Antibody design against a NADAR domain-containing protein

An aspartate on a loop of this NADAR domain-containing protein offers an antibody both a charged side chain and a backbone to hydrogen-bond with. Nearby, a helix presents a mix of basic and acidic residues. All structures and binding outcomes here are computer predictions, not measurements.

Target: MKRNFKATYIPPSSPAPVSAPSSSSSSSSSSGPAASCASDGESVIKFYGARNANGCFSNFSAHPILLRGKQWPTTEHYFQAQKFAGTPMEETIRLADTPARAKKLGRSHKATRRADWEKVKDDYMYKCVLAKFSQHVSIRRTLLDTGDALLVEHTSADSYWGDGGDGSGKNMLGKILMRVRDELRGQQEPTNKAQKASRGTLVNKRNNDT

Starting antibody Fv: VH: QVQLQQSGPELVRPGASVKMSCKASGYTSTYYYIHWVKQRPGQALEWIGMISLKKGSTTLNQKFRGKATLNVDKSSNTAYMQLSSLTSEDSAVYYCARAYRGLRYWGQGTTLTVSS VL: DIQMTQSPASLSASVGETVTITCRASENVDFMLTWYQQKQGKSPQLLVYNANKLREGVPSRFSGSGSGTQFSLKINSLQPEDFGGYFCQHRNKRPGTFGGGTKLEVK

A model of the two together, with the target as the first chain:
Amino acid sequence: MKRNFKATYIPPSSPAPVSAPSSSSSSSSSSGPAASCASDGESVIKFYGARNANGCFSNFSAHPILLRGKQWPTTEHYFQAQKFAGTPMEETIRLADTPARAKKLGRSHKATRRADWEKVKDDYMYKCVLAKFSQHVSIRRTLLDTGDALLVEHTSADSYWGDGGDGSGKNMLGKILMRVRDELRGQQEPTNKAQKASRGTLVNKRNNDT
Amino acid sequence: QVQLQQSGPELVRPGASVKMSCKASGYTSTYYYIHWVKQRPGQALEWIGMISLKKGSTTLNQKFRGKATLNVDKSSNTAYMQLSSLTSEDSAVYYCARAYRGLRYWGQGTTLTVSS
Amino acid sequence: DIQMTQSPASLSASVGETVTITCRASENVDFMLTWYQQKQGKSPQLLVYNANKLREGVPSRFSGSGSGTQFSLKINSLQPEDFGGYFCQHRNKRPGTFGGGTKLEVK
């Protein structure tokens, strides 16, 4: 299969996330909802549902992304629409008023999804999850603050993207989130961070402690 | 150019405790953990646990609960591991490592010999 | 704990040969598998992450493959510097356990 991945449209003015109004971010540890799960020596962070603890990891979270020259209300909208890329159904899903509606449309038997979907779905999920955490600063920080914890979509309703409730599922969304975390952490390596922070005036030659 | 410099070899008696160090140098993001790994000849490597350089929070392999204690000194960017109630089974090389797409940066190892 | 069974434990080969080392997980670890090389007296060095991604600087004669429970590290056209120890490790659950290792020796 031939991949036509077009890297790297990063909009010059990412919209600020329409984040929850966290007016008093007296944060219990900058990780927001995700961090509290690891404080007792636990190295596994479970999430399910945009309104629940760790909800920013859900594809339903209200974090719009810019991809392929269009704004997508959630990663769920983007993911479901790619089943029908290049057809009118793609736009119908993008304009769905909720991610639940987008999911319902994407799973409809009345539209013919692309024949190669099962081969490409992980790559499309990776792309939209990477875009989400790249374009939204506050949740990017939340994801990075999970450190090396395992991220698990904990639900009995899904054994491919989630853990199946009993841990028997593939947890592919959790694995993709950890892959994205690694990618974004790599952008924080000394050379990359020095380049972003301030070239010419700040030299990144020090240990963490300076 | 992350570097992890570990403390020197240790020769100790059974029943004693030992504390070894792992100093991170170069640029180290606050998002990284220091992992600890045990290597005995003829046996598979064993993951001992990890500690956050930022928060000091730890996760241990259950096998090492009661044996290993992990700490960090944030001001010197140094992770420590203490091993207690030493037996000959604790004789090994101990590595610290930093993860980035797997255990990517490794210290040089600290050799512990427990001998009467 | 997920058990990692690595085979063979010891392997003799000549420079120029192609060898394959395998690693089997007792549970599905999907793509969450890492390969390391360790030369005598040295720290392990990461070769392959996420089953089939080469670390920067690793020669292309190395390749990783597999997913789920069965994984392989292939070394084409062995060079003198390739002899040493090889280990797999999964990262799917805690603890991330290691295979027993393969000692690759010159014939």

Numbering is sequential along each chain rather than by an antibody scheme. Antibody residues are marked heavy-chain or light-chain, and the residues they touch are the target's. Each mutant is made from, and compared with, the best design so far, called the incumbent.

1. Q: Heavy-chain Y31 rests against target L144 and D145, while light-chain V29 grazes K175. What comes of heavy-chain Y31->N + light-chain V29->I? A: The mutant comes out ahead in the prediction and becomes the incumbent. The asparagine hydrogen-bonds to the backbone of D145, and the isoleucine remains marginal. A small polar group may suit this edge, but the pose shifts and neither replacement is tested alone.

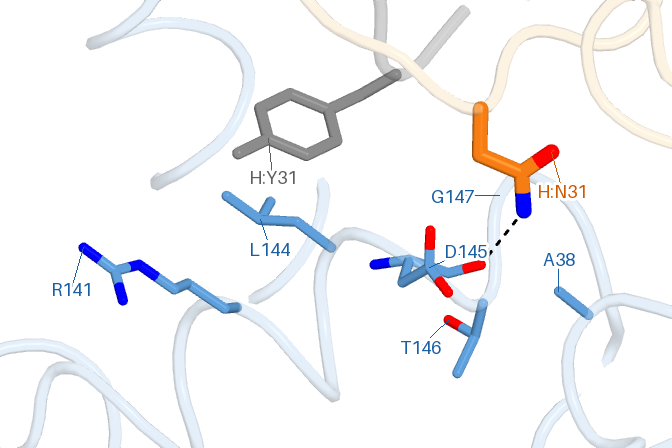
Heavy-chain Y31->N near target L144 and D145, with the old side chain gray, the new one orange and target residues blue. Here and below, any dashes link polar atoms that lie close in one sampled model; a bond that most other predictions lack is treated as absent in the text.

2. Q: Heavy-chain Y100 packs against target D182 and G186. Heavy-chain K55 brushes D145, light-chain I29 brushes K175, and heavy-chain S29 has no steady partner. How does heavy-chain S29->F + K55->S + Y100->N + light-chain I29->V fare? A: It is predicted to impair binding. The asparagine contacts R185 and E189 instead, and salt bridges to D145, E183 and E189 disappear as the pose moves, a plausible cost.

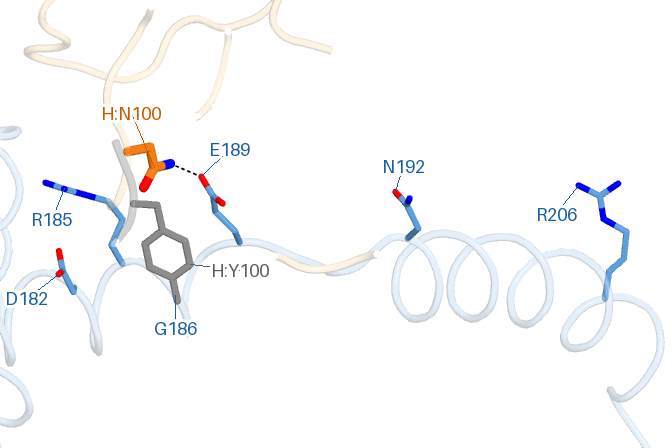
Heavy-chain Y100->N near target D182, R185, G186 and E189.

3. Q: Light-chain K53 lies near the like charge of target R179. Does K53->R matter? A: It is predicted to be neutral, so the incumbent stays. Arginine keeps the positive charge, and presumably any repulsion.

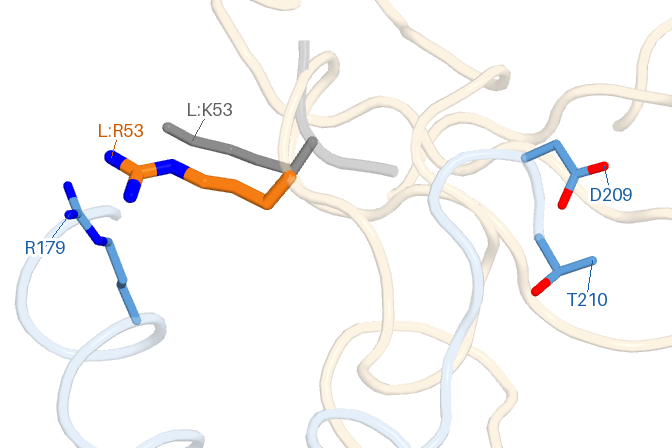
Light-chain K53->R beside target R179.

4. Q: Heavy-chain N31 and light-chain R94 hydrogen-bond to the target backbone at D145 and D148 respectively, and the arginine also lies on L150. Heavy-chain A99 skims D148 and R185, and light-chain E56 skims N192. What about heavy-chain N31->L + A99->K + light-chain E56->Q + R94->D? A: The predicted effect is strongly negative. Both residues lose their backbone bonds. The lysine pairs with D182 but sits close to R181 and R185, whose repulsion may outweigh that gain.

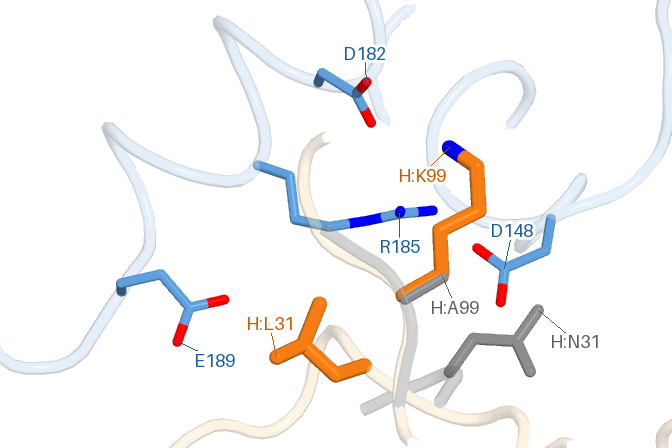
Heavy-chain N31->L + A99->K near target D148, D182 and R185, with the old binder laid onto the new pose.

5. Q: Heavy-chain Y33 packs against target G147 and D148. What happens with Y33->D? A: It is predicted to be beneficial and is carried forward. The aspartate keeps the packing and adds a hydrogen bond to the backbone of D148, although heavy-chain N31 loses its bond to D145. The new bond may outweigh the nearby like charge, a reminder that a residue's backbone can matter as much as its side chain.

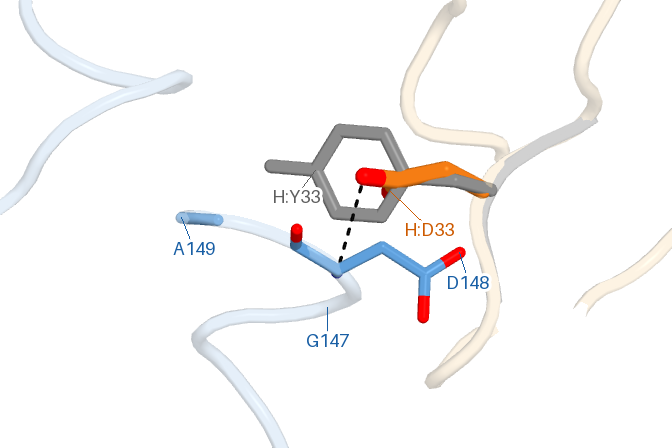
Heavy-chain Y33->D beside target G147, D148 and A149, with the old binder laid onto the new pose.

6. Q: Heavy-chain D33 and H35 hydrogen-bond to target D148, heavy-chain T58 touches A38, and heavy-chain R101 forms a salt bridge with E183. What follows from heavy-chain D33->K + H35->E + T58->Y + R101->H? A: This is predicted to be severely damaging, and no reliable pose emerges. Lysine might seem a natural partner for D148, but the set replaces established bonding groups and brings in another acid, so blame cannot be assigned.

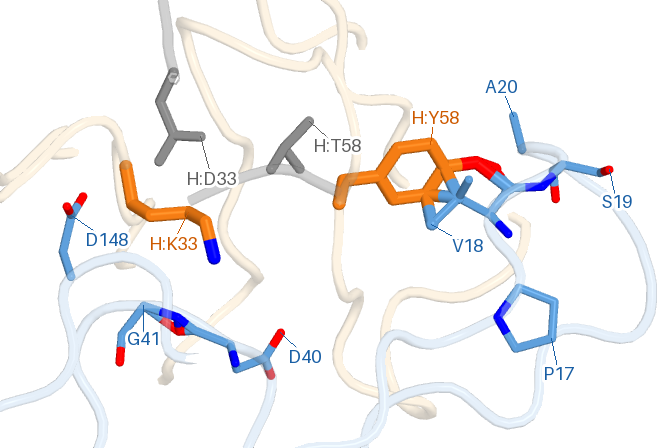
Heavy-chain T58->Y + D33->K, with target D40, G41 and D148 among the residues drawn.

7. Q: Light-chain E56 now forms a salt bridge with target R199, and light-chain K93 lightly touches L150 and G167. How does light-chain E56->H + K93->F compare? A: It comes out far behind in the prediction. The histidine meets D209 and the phenylalanine packs against L150, but light-chain R94 loses L150, while light-chain F31 and M32 lose K175. The new ring may unsettle the light chain's fit, and the missing salt bridge may also count.

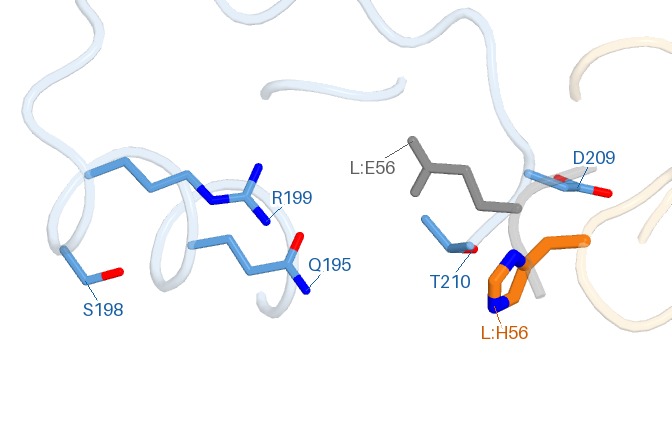
Light-chain E56->H near target R199 and D209.

8. Q: Heavy-chain Y27 has no lasting contact, and heavy-chain T59 leans on target S43. What does heavy-chain Y27->M + T59->F do? A: It is predicted to be tolerated, without displacing the incumbent. The methionine finds no partner and the phenylalanine still meets S43, suggesting spare room at this rim.

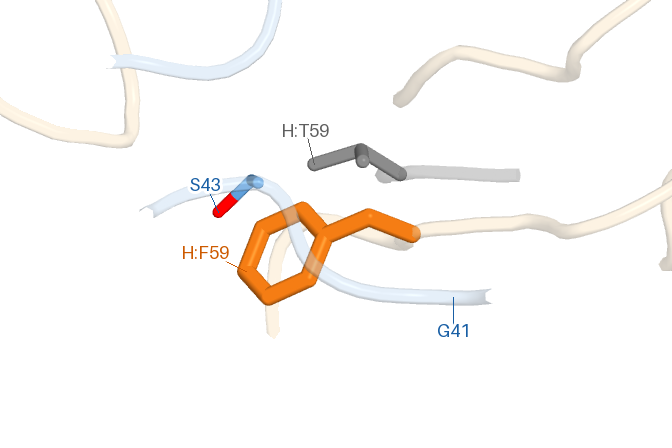
Heavy-chain T59->F near target G41 and S43.

9. Q: Heavy-chain A99 skims target D148 and R185, heavy-chain Y100 packs against D182 and G186, and heavy-chain L53 and R104 have no steady contacts. What results from heavy-chain L53->T + A99->F + Y100->Q + R104->D? A: It is predicted to improve binding, and the whole set enters the incumbent. The phenylalanine packs against D148, and its backbone hydrogen-bonds to R185. The glutamine bonds to R185 and the backbone of D182. Together they may tie the target's loop and helix to CDR-H3, though the replacements that make no contact could also contribute.

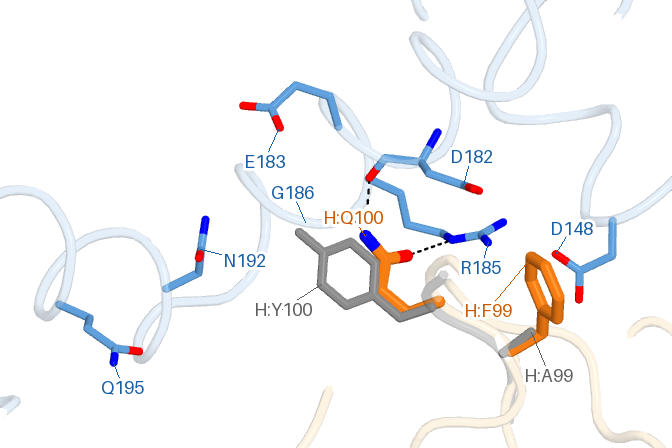
Heavy-chain Y100->Q + A99->F near target D148, D182 and R185.

10. Q: Heavy-chain Q100 bonds to target D182 and R185, whereas heavy-chain Y105 has no steady partner. How does heavy-chain Q100->H + Y105->Q turn out? A: It is predicted to be highly deleterious. Histidine contacts R185 but not D182, and heavy-chain F99 loses its backbone bond. The ring may fit less well than a flexible amide, or the tyrosine may have supported the loop.

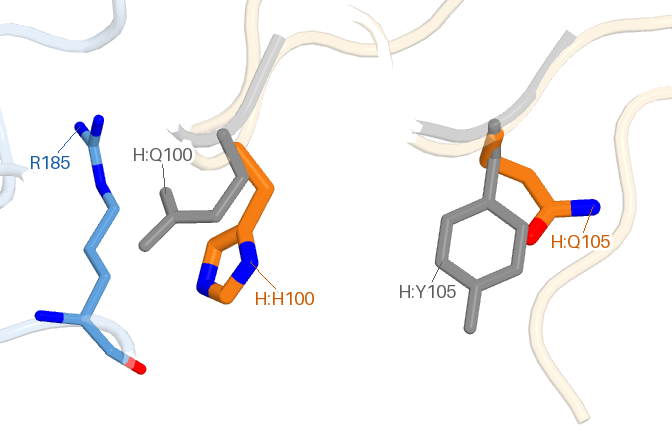
Heavy-chain Q100->H + Y105->Q with target R185, the old binder laid onto the new pose.

11. Q: Heavy-chain Y32 lies against target R185 and E189. What is the effect of Y32->F, which removes only a hydroxyl? A: The mutant falls far behind in the prediction. The phenylalanine keeps no steady contact, and heavy-chain Q100 loses D182. The hydroxyl may help seat the ring among charged residues, but it makes no hydrogen bond to the target in the incumbent, so the contacts do not fully explain the drop.

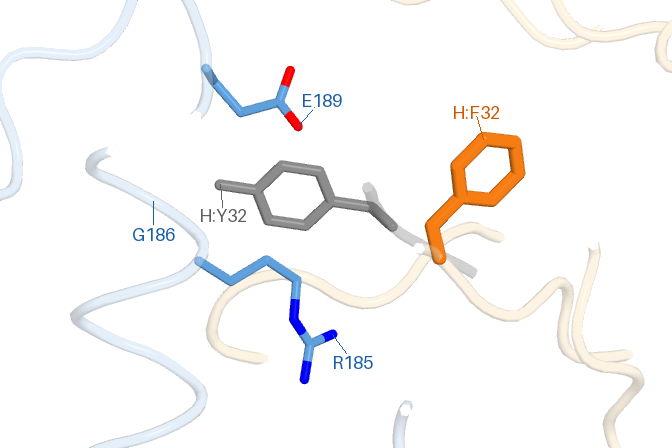
Heavy-chain Y32->F near target R185, G186 and E189.

12. Q: Heavy-chain N31 now only brushes target R185, Q188 and E189, while heavy-chain Q100 bonds to D182 and R185. What if both amides become acids, in heavy-chain N31->D + Q100->E? A: The predicted effect is negative. The aspartate stays marginal, the glutamate moves to G186, and heavy-chain R101 loses its salt bridge to E183. Glutamate lacks the amide's hydrogen-bond donor and may be repelled by D182.

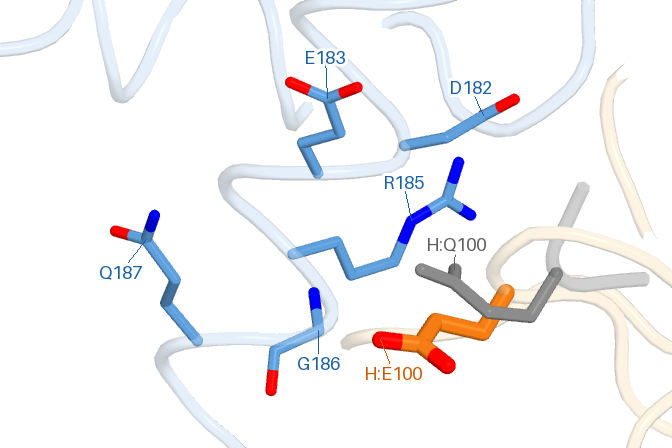
Heavy-chain Q100->E near target D182, R185 and G186.

13. Q: Heavy-chain K54 pairs with target D145, and light-chain D30 with K170 and K175. Light-chain F31 covers M172, K175 and R179, and light-chain M32 also meets K175. What comes of heavy-chain K54->N + light-chain D30->W + F31->L + M32->N? A: It is predicted to impair binding greatly, with no dependable pose. Removing charge pairs while reshaping the nonpolar cover over K175 may be too much at once.

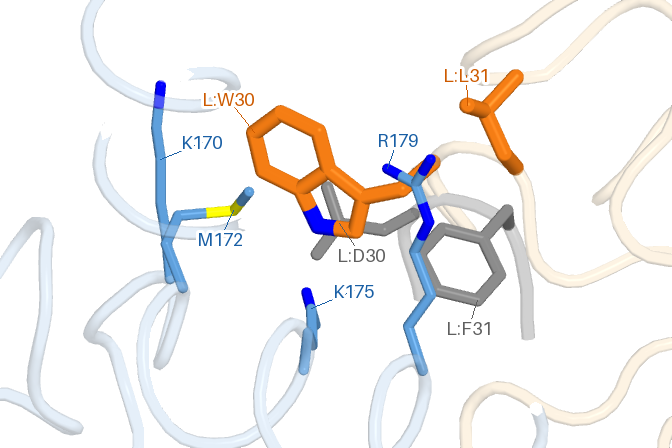
Light-chain D30->W + F31->L near target K170, M172, K175 and R179.

14. Q: Light-chain D30 and F31 flank target K175, heavy-chain Y32 lies on R185 and E189, and light-chain R94 holds D148 and L150. How does heavy-chain Y32->P + light-chain D30->Y + F31->H + R94->N fare? A: It is predicted to be very damaging, and the complex cannot be modelled with confidence. Losing the tyrosine is a reasonable suspect, given mutant 11, but other contact regions change too.

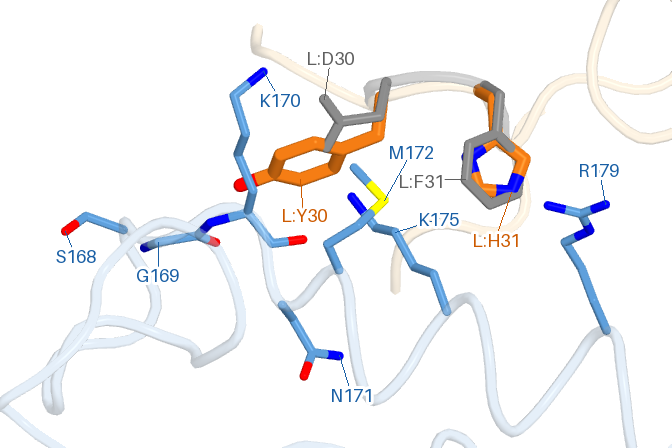
Light-chain D30->Y + F31->H near target K170, M172 and K175, with the mutant laid onto the earlier design's pose.

15. Q: Heavy-chain D33 and F99 both pack against target D148, heavy-chain N31 is marginal, and heavy-chain D104 has no steady contact. What about heavy-chain N31->Y + D33->S + F99->E + D104->R? A: The prediction puts it far behind, without a trustworthy pose. Exchanging the ring for an acid near D148 and D182 could be repulsive, and serine may not reproduce the aspartate's backbone bond.

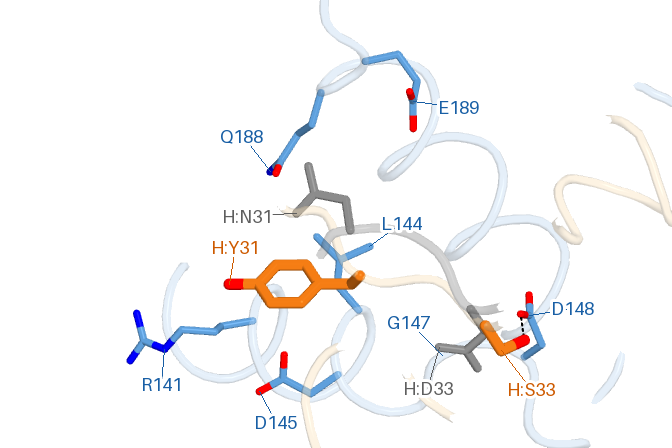
Heavy-chain N31->Y + D33->S near target D145, G147 and D148.

16. Q: Heavy-chain D33, H35 and F99 surround target D148, and heavy-chain Y27 grazes E189. What does heavy-chain Y27->L + D33->E + H35->Q + F99->K do? A: It is predicted to be strongly deleterious, and the pose is unresolved. The longer acid and altered neighbours may spoil a close fit. Lysine at heavy-chain 99 also appears in mutant 4, though never alone.

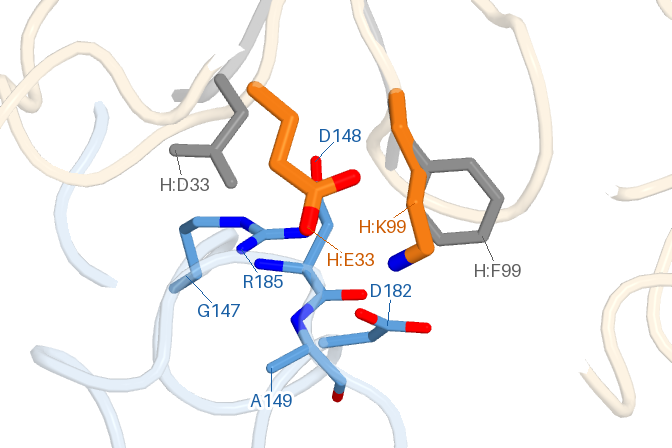
Heavy-chain D33->E + F99->K near target D148, D182 and R185, with the mutant laid onto the earlier design's pose.

17. Q: Heavy-chain N31 brushes target R185, Q188 and E189, while light-chain D30 pairs with K170 and K175 and touches M172. What follows from heavy-chain N31->K + light-chain D30->G? A: It is predicted to be neutral, and the incumbent stays. Glycine gives up the salt bridges, but the lysine bonds to the backbone of Q188 and light-chain R91 pairs with D182. Either the old bridges matter little or the gains offset them.

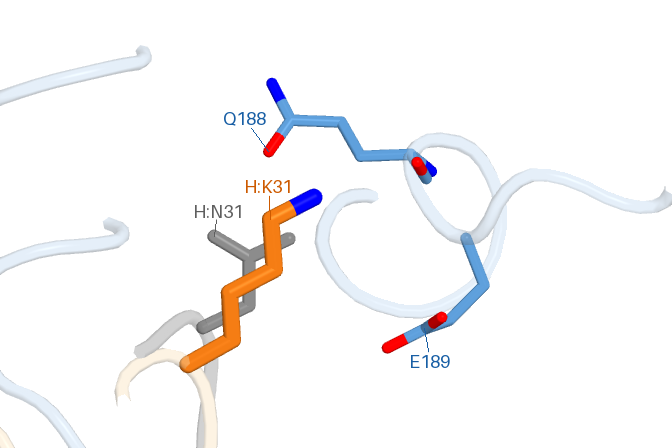
Heavy-chain N31->K near target Q188 and E189.

The best design overall is mutant 9, which comes out far ahead of the start in the prediction and has a confidently modelled interface. It carries heavy-chain Y31->N + Y33->D + L53->T + A99->F + Y100->Q + R104->D + light-chain V29->I.

Final design: VH: QVQLQQSGPELVRPGASVKMSCKASGYTSTNYDIHWVKQRPGQALEWIGMISTKKGSTTLNQKFRGKATLNVDKSSNTAYMQLSSLTSEDSAVYYCARFQRGLDYWGQGTTLTVSS VL: DIQMTQSPASLSASVGETVTITCRASENIDFMLTWYQQKQGKSPQLLVYNANKLREGVPSRFSGSGSGTQFSLKINSLQPEDFGGYFCQHRNKRPGTFGGGTKLEVK

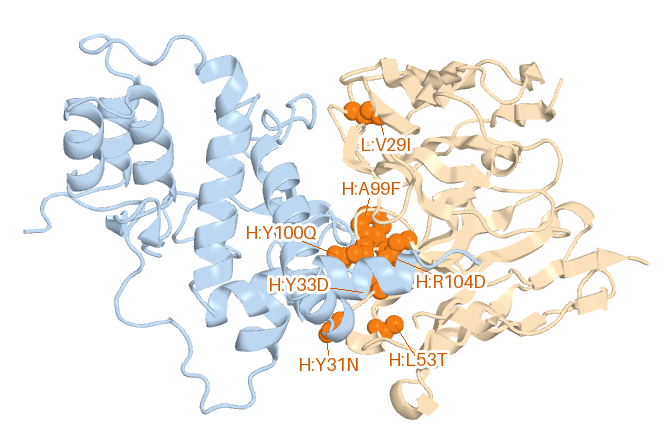
The whole final complex, with the target pale blue, the binder pale orange and side chains that differ from the start as orange spheres.

The predictions favor a binder that surrounds target D148, with a short hydrogen-bonding aspartate at heavy-chain 33, histidine at heavy-chain 35, an aromatic ring at heavy-chain 99 and arginine at light-chain 94. Along the target's D182 to E189 stretch, they favor tyrosine at heavy-chain 32, a neutral amide able to reach both D182 and R185 at heavy-chain 100, and arginine at heavy-chain 101 facing E183. Lysine at heavy-chain 54 pairs with target D145, and light-chain F31 and M32 supply nonpolar cover for target K175. The preferences at heavy-chain 32 and 33 rest on single replacements, while the rest are inferred from contacts and combined changes.

Heavy-chain 27 and 59 appear permissive, and light-chain 53 accepts either lysine or arginine. The predictions argue most directly against removing the hydroxyl of heavy-chain Y32. More tentatively, they advise against a charge at heavy-chain 99, an acid at heavy-chain 100, and replacing several partners of target D148 or K175 at once.